The target is a YhcG N-terminal domain-containing protein from Bacteroidales.

Target sequence: MKQDSIIASREQQFGEVIDIILLHQARASRTVNEELLLTAWHVGGYVSSKLKSEEWGSKVVTQLSEYIRSQRPDIKGFGRSSIYNMVMFYDEYSSERFSATVKKYLNSEFVQPIIGQTN

Starting minibinder sequence: SADAEDAKDPIGRRLKRLLIRHIRFARALRKVLFNFEFVDAAKKSGDEAALEEAKANLRKLLSSPDLPEKVKAKIREVLQ

Backbone model:
Amino acid sequence: MKQDSIIASREQQFGEVIDIILLHQARASRTVNEELLLTAWHVGGYVSSKLKSEEWGSKVVTQLSEYIRSQRPDIKGFGRSSIYNMVMFYDEYSSERFSATVKKYLNSEFVQPIIGQTN
Amino acid sequence: SADAEDAKDPIGRRLKRLLIRHIRFARALRKVLFNFEFVDAAKKSGDEAALEEAKANLRKLLSSPDLPEKVKAKIREVLQ
């Protein structure tokens, strides 16, 4: 009986330690996500500008992907399809009308910090 | 291929999931905001058919898996 009470108290204390671990793991994960989205924003914006001006055709995006792979094989996540996903991400979030409409009808917390940090 | 290697890499998979999720959210949110504007315009013009169309579009968006509950709560406020 007393040993069972001590074990239950220990399990609650161990649960509190688990909560601390999970809290900080979630915080670290959010930080990684934010930096990955910032990377995608800046790469997507650069490529989007080149595609919209027609300075780059679709062949150049493939050449960029292969250049990254050849010069920095340690860089992952920048295959051709990933670069186009970054362009789509940038185009969806970069509209001034979108940002203005979000502010009008919603709280700015729905607009990711990335949209507010254009540089 | 670089795309095939990205599919195997933990960071590559994480980035792809993040991008797709945010693209889907942004597109769904545009539909919500368009219909909020549509409701406002229909009310100002007194066009009841347009108002009911805008509200029907918003009701469909309540079922969207790409919208957070805070946005859905705002939709319900507009629908009242």

Every structure and every change in binding described here was computed, and none was measured.

## Design 1: position 22

The first substitution was histidine 22 to serine, in the binder's second helix. The histidine rested against the target's Leu37, Phe89 and Tyr93, with a backbone hydrogen bond to Tyr93.

Predicted affinity rose, and this design became the incumbent, the one to build on and beat. Serine gave up Leu37 but kept the other contacts. The histidine ring may have suited this site poorly, though the contacts alone did not explain the gain.

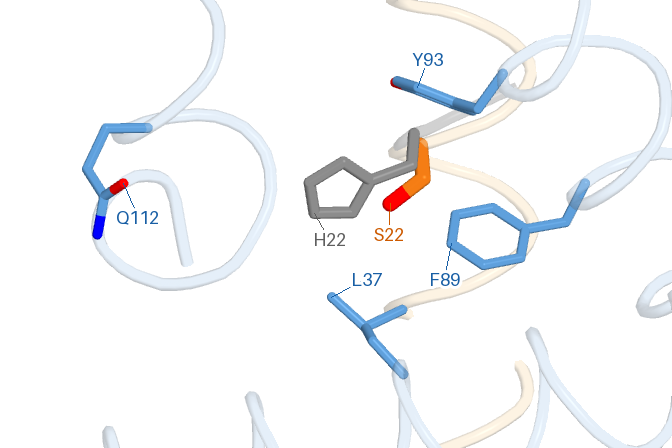
Histidine 22 (gray) to serine (orange), with target residues Leu37, Phe89, Tyr93 and Gln112 in blue. Throughout, dashed lines are the polar contacts of just the one model drawn; the discussion ignores those that don't recur across predictions.

## Design 2: positions 14 and 30

Two helix 2 substitutions came together: arginine 14 to glutamate and arginine 30 to aspartate. Arg14 hydrogen-bonded to target Ser29 and Asn33 and touched Val32 and Leu36. Arg30 lay against target Phe98 and held Glu92 through a salt bridge and a hydrogen bond to its backbone.

The modelled interaction got far weaker. Glu14 only grazed target Asn33, while Asp30 traded its old partners for a salt bridge to target Arg97. Either charge reversal could have been responsible.

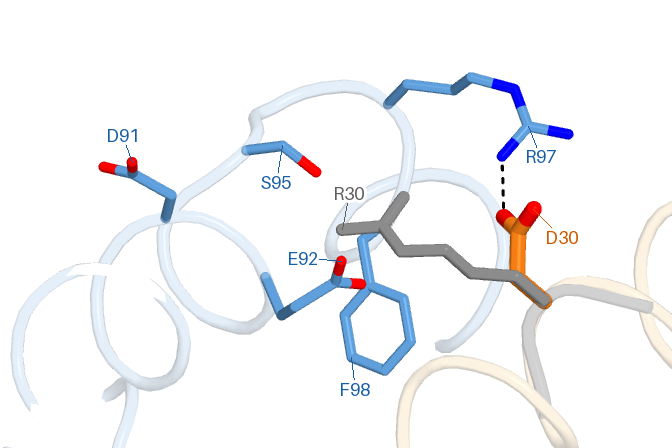
Arginine 30 to aspartate, near target Glu92, Arg97 and Phe98.

## Design 3: position 22

Next came serine 22 to glutamine, where the binder met the target's Phe89 and Tyr93.

The ranking hardly moved, so serine stayed. Glutamine reached target Leu37 and added a hydrogen bond to Tyr93 without benefit, suggesting that small size alone had not been serine's advantage over histidine.

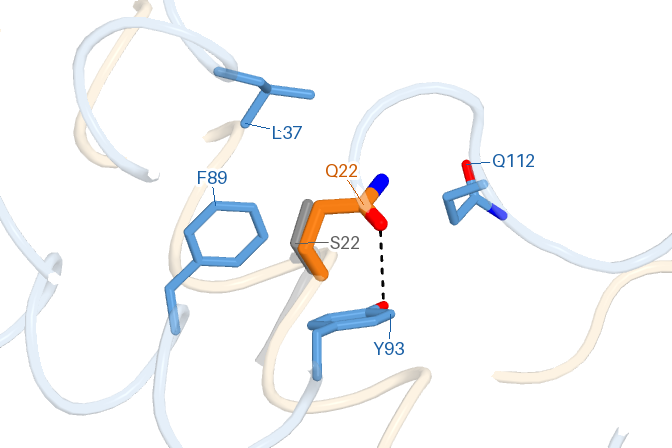
Serine 22 to glutamine, beside target Leu37, Phe89 and Tyr93.

## Design 4: position 37

Glutamate 37 to phenylalanine changed a helix 2 residue that leaned on target Tyr105.

This design underperformed in silico. Phenylalanine still touched Tyr105, but binder Asp40 no longer packed there, nor binder Arg27 against target Glu92. Losing the charge may have mattered, since Glu37 paired with target Arg97 in the starting model.

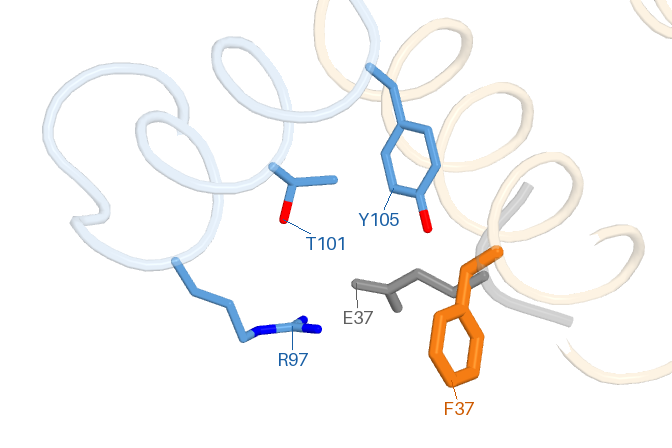
Glutamate 37 to phenylalanine, with target Arg97, Thr101 and Tyr105.

## Design 5: positions 5 and 30

This design combined glutamate 5 to aspartate with arginine 30 to lysine. Glu5, in helix 1, only brushed target Arg69 and Lys76, while Arg30 engaged target Glu92 and Phe98.

The modelled interface improved, and both substitutions entered the incumbent. Asp5 formed a salt bridge with target Arg69, and Lys30 preserved the arginine's contacts. The new bridge is a plausible explanation, but neither substitution was tested alone.

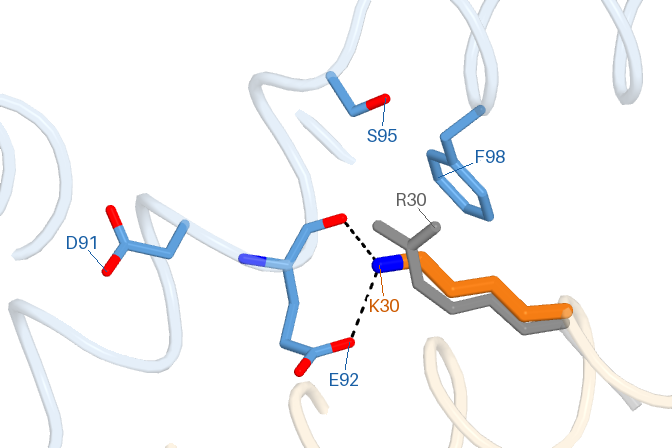
Arginine 30 to lysine, beside target Glu92 and Phe98.

## Design 6: position 26

Alanine 26 to tyrosine enlarged a helix 2 side chain that sat against target Tyr93.

Predicted affinity fell sharply. The tyrosine touched target Glu92, Tyr93 and Phe98, but in helix 1, binder Asp3 and Asp6 lost hydrogen bonds to the target backbone at Arg80 and Phe78. The ring may have shifted the whole binder, loosening a distant part of the interface.

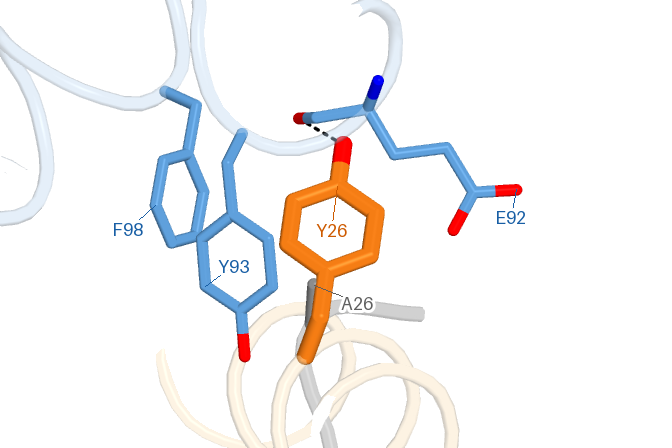
Alanine 26 to tyrosine, among target Glu92, Tyr93 and Phe98.

## Design 7: positions 19 and 68

Leucine 19 to methionine was paired with proline 68 to arginine. Leu19, in helix 2, nestled against target Asn85, Met86 and Phe89. Pro68, in a loop, had no consistent target partner.

The pair ranked worse than the incumbent. Met19 exchanged target Phe89 for Ala40, and Arg68 hydrogen-bonded to the backbone of target Phe110. Losing the aromatic contact may have hurt, although the two effects could not be separated.

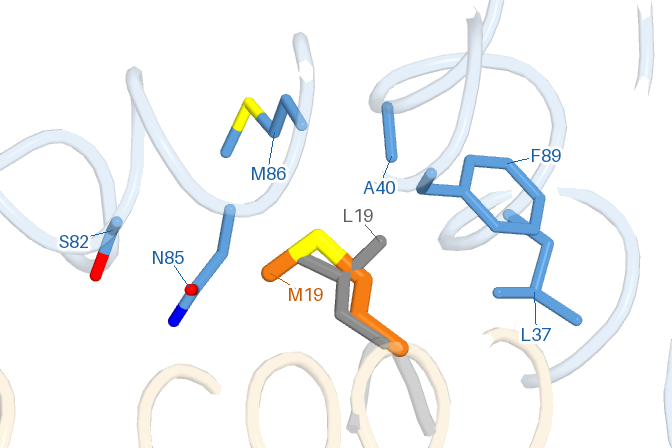
Leucine 19 to methionine, with target Ala40, Asn85, Met86 and Phe89.

## Design 8: position 30

Lysine 30 to glutamine put a neutral amide where the binder had touched target Phe98 and bonded to both the side chain and backbone of Glu92.

The modelled interface deteriorated badly. Glutamine still touched Phe98 and hydrogen-bonded to Glu92, but the salt bridge and the bond to the backbone were gone. Positive charge appeared to matter here.

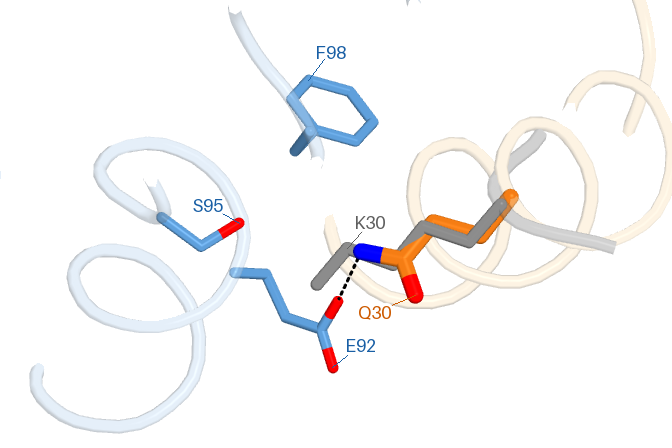
Lysine 30 to glutamine, near target Glu92, Ser95 and Phe98.

## Design 9: position 30

Lysine 30 to phenylalanine offered an aromatic ring to the lysine's partners, target Glu92 and Phe98.

The design ranked far worse. The ring engaged neither and lay against target Arg97 instead. Hydrophobic bulk was apparently no replacement for the charge pair.

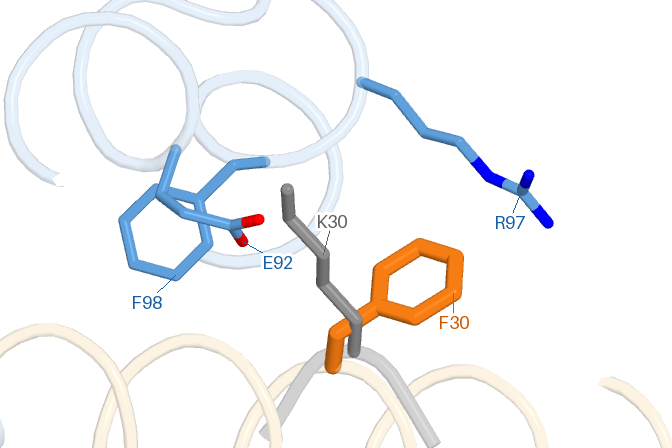
Lysine 30 to phenylalanine, with target Glu92, Arg97 and Phe98.

## Design 10: position 25

Phenylalanine 25 to tyrosine added a hydroxyl to a helix 2 ring that made only glancing contact with target Tyr93 and Phe110.

It outperformed the incumbent in silico and replaced it. Tyr25 hydrogen-bonded to the backbone of target Phe110, and binder Lys74 gained contact with that residue too. The hydroxyl probably gave a loosely engaged ring an anchor.

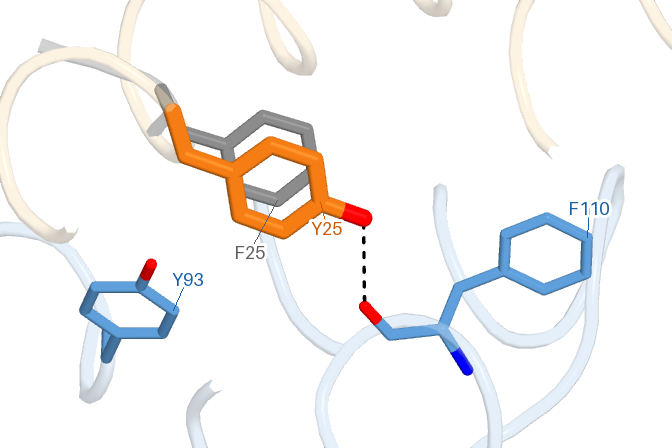
Phenylalanine 25 to tyrosine, beside target Tyr93 and Phe110.

## Design 11: position 38

Phenylalanine 38 to methionine altered a helix 2 residue with no lasting hold on the target.

Predicted affinity was essentially unchanged, and the incumbent stood. Methionine found no partner either, which likely explains the indifference.

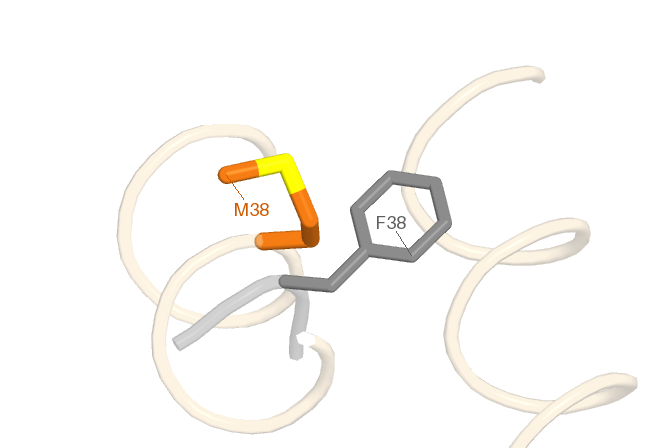
Phenylalanine 38 to methionine, with no target residue close enough to draw.

## Design 12: position 68

Proline 68 to asparagine revisited the loop residue that lacked a regular target contact.

This design ranked level with the incumbent and was not kept. Asparagine also stayed unengaged. New contacts elsewhere, from binder Leu15 to target Met86 and binder Lys70 to target Glu109, brought no evident advantage.

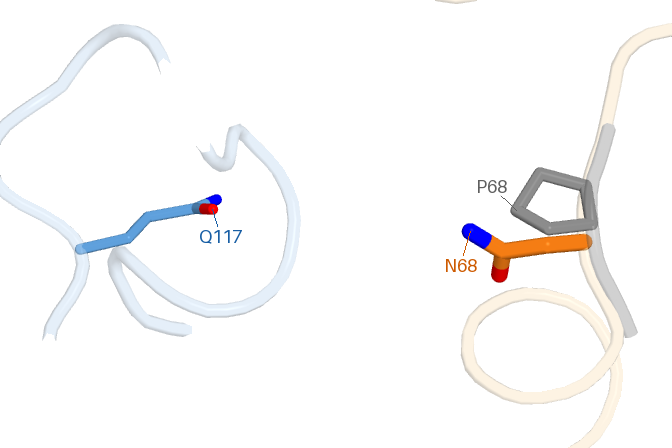
Proline 68 to asparagine, with target Gln117.

## Design 13: position 29

In helix 2, leucine 29 to phenylalanine changed a side chain seated against target Phe98 and Leu106.

The modelled interaction became much weaker. The ring added target Val102 and Phe110 to its contacts, but binder Leu33, Asp40 and Lys74 lost their packing against target Phe98, Tyr105 and Phe110, respectively. It seems to have gained contacts by crowding out its neighbours.

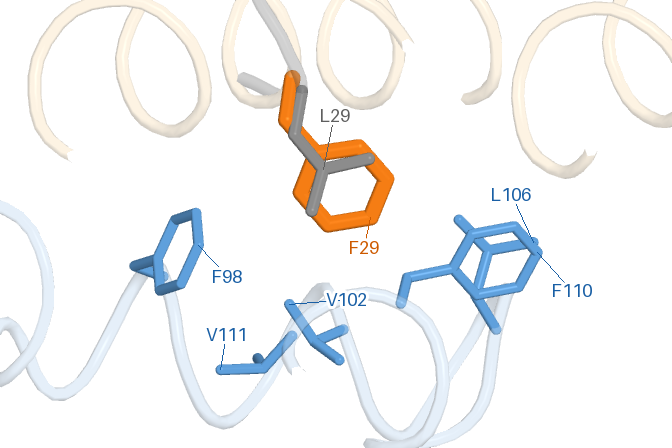
Leucine 29 to phenylalanine, among target Phe98, Val102, Leu106 and Phe110.

## Design 14: positions 2 and 26

Alanine 2 to aspartate accompanied a repeat of alanine 26 to tyrosine. Ala2, in helix 1, skimmed target Glu66, Arg69 and Gly79, while Ala26 met target Tyr93.

Predicted affinity dropped steeply. Asp2 gained a hydrogen bond to target Ser65 and a salt bridge to Arg69, and Tyr26 touched target Phe89, Tyr93, Phe98 and Pro113. However, binder Asp3 lost its bonds to the target backbone. Given design 6, the tyrosine was the likelier cause.

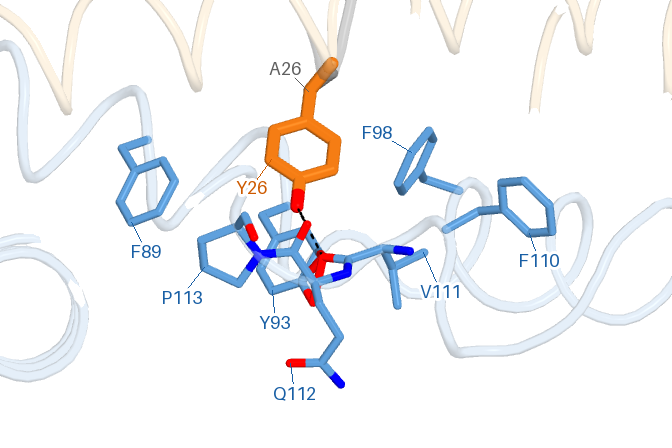
Alanine 26 to tyrosine, with target Phe89, Tyr93, Phe98 and Pro113.

## Design 15: positions 30 and 37

Here lysine 30 to phenylalanine came with glutamate 37 to valine. Lys30 had a salt bridge to target Glu92 and touched Phe98, while Glu37 had one to target Arg97 and touched Tyr105.

The design underperformed severely in silico. The binder could not be placed reliably, so its new contacts were unknown. Design 9 suggested that losing the lysine could have been enough.

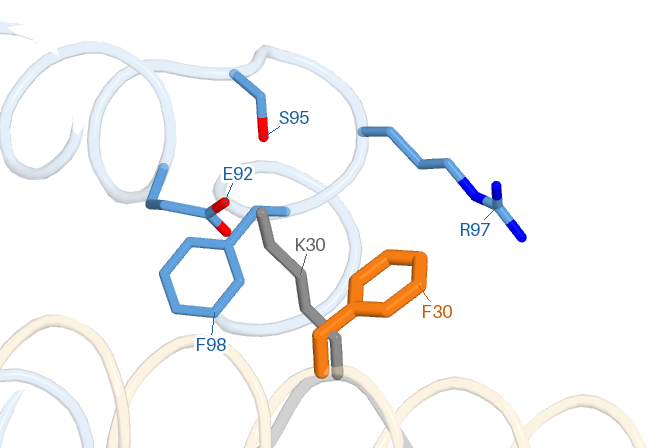
Lysine 30 to phenylalanine, shown with target Glu92, Ser95, Arg97 and Phe98.

## Design 16: position 9

Aspartate 9 to asparagine neutralized a binder loop residue lying against target Lys76.

The modelled interaction held steady, and aspartate was retained. Asparagine made the same contact, which implied that it depended little on charge.

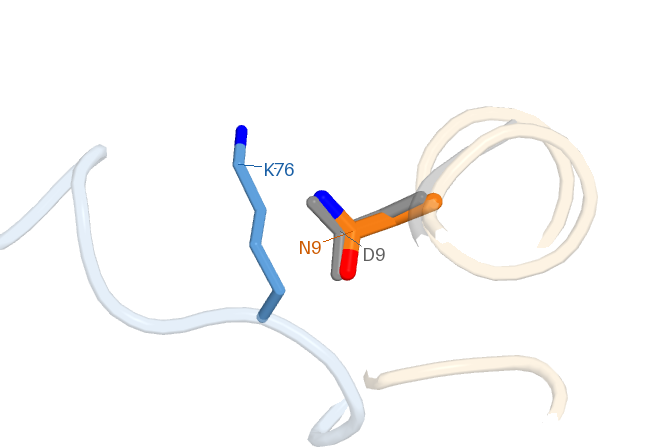
Aspartate 9 to asparagine, next to target Lys76.

## Design 17: positions 18 and 68

Leucine 18 to arginine was combined with proline 68 to asparagine. Leu18, in helix 2, covered target Asn33, Leu36 and Leu37, whereas Pro68 had no stable partner.

Predicted affinity fell, and neither substitution was kept. Arg18 touched only target Asn33, and Asn68 remained free. Because Asn68 alone had made little difference, the likely cause was placing a charged side chain beside the target's leucines.

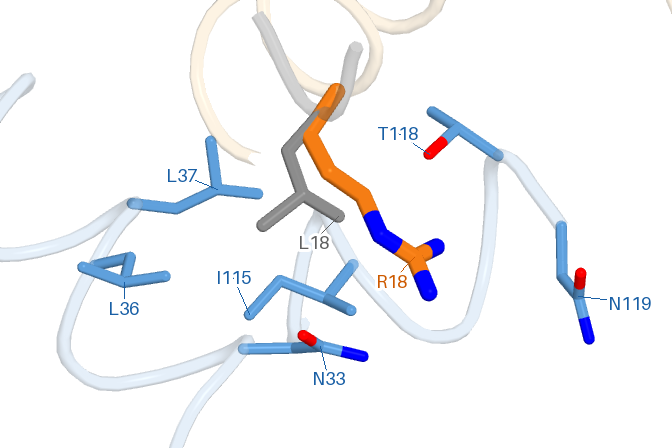
Leucine 18 to arginine, near target Asn33, Leu36 and Leu37.

## The best design and its lessons

Design 10 was the overall best, carrying glutamate 5 to aspartate, histidine 22 to serine, phenylalanine 25 to tyrosine and arginine 30 to lysine. It ranked far better than the start, and its interface was predicted with confidence.

Final sequence: SADADDAKDPIGRRLKRLLIRSIRYARALKKVLFNFEFVDAAKKSGDEAALEEAKANLRKLLSSPDLPEKVKAKIREVLQ

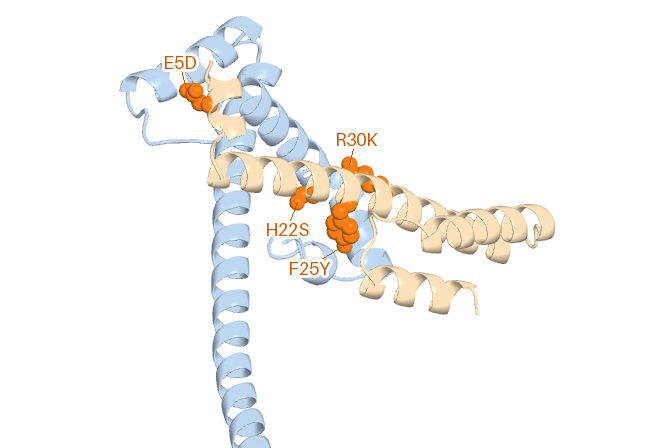
The final complex, with the target in pale blue, the binder in pale orange and the substituted side chains as orange spheres.

The predictions favor a binder whose second helix lays modestly sized hydrophobic side chains along the target: leucines at 18 and 29, alanine at 26 and probably leucine at 19. Binder Ile23 and Leu33 share that face but were never varied. A neutral polar residue, serine or glutamine, suits position 22, and tyrosine at 25 can reach the backbone of target Phe110.

Among polar contacts, the clearest preference is for lysine or arginine at binder position 30, facing target Glu92. The models also support keeping binder Glu37 and, less certainly, Arg14 and the helix 1 aspartates at 3, 5 and 6. They disfavor removing the positive charge at 30, putting arginine at 18, and fitting aromatic rings at 26 or 29, where extra local contacts came with losses elsewhere in the interface.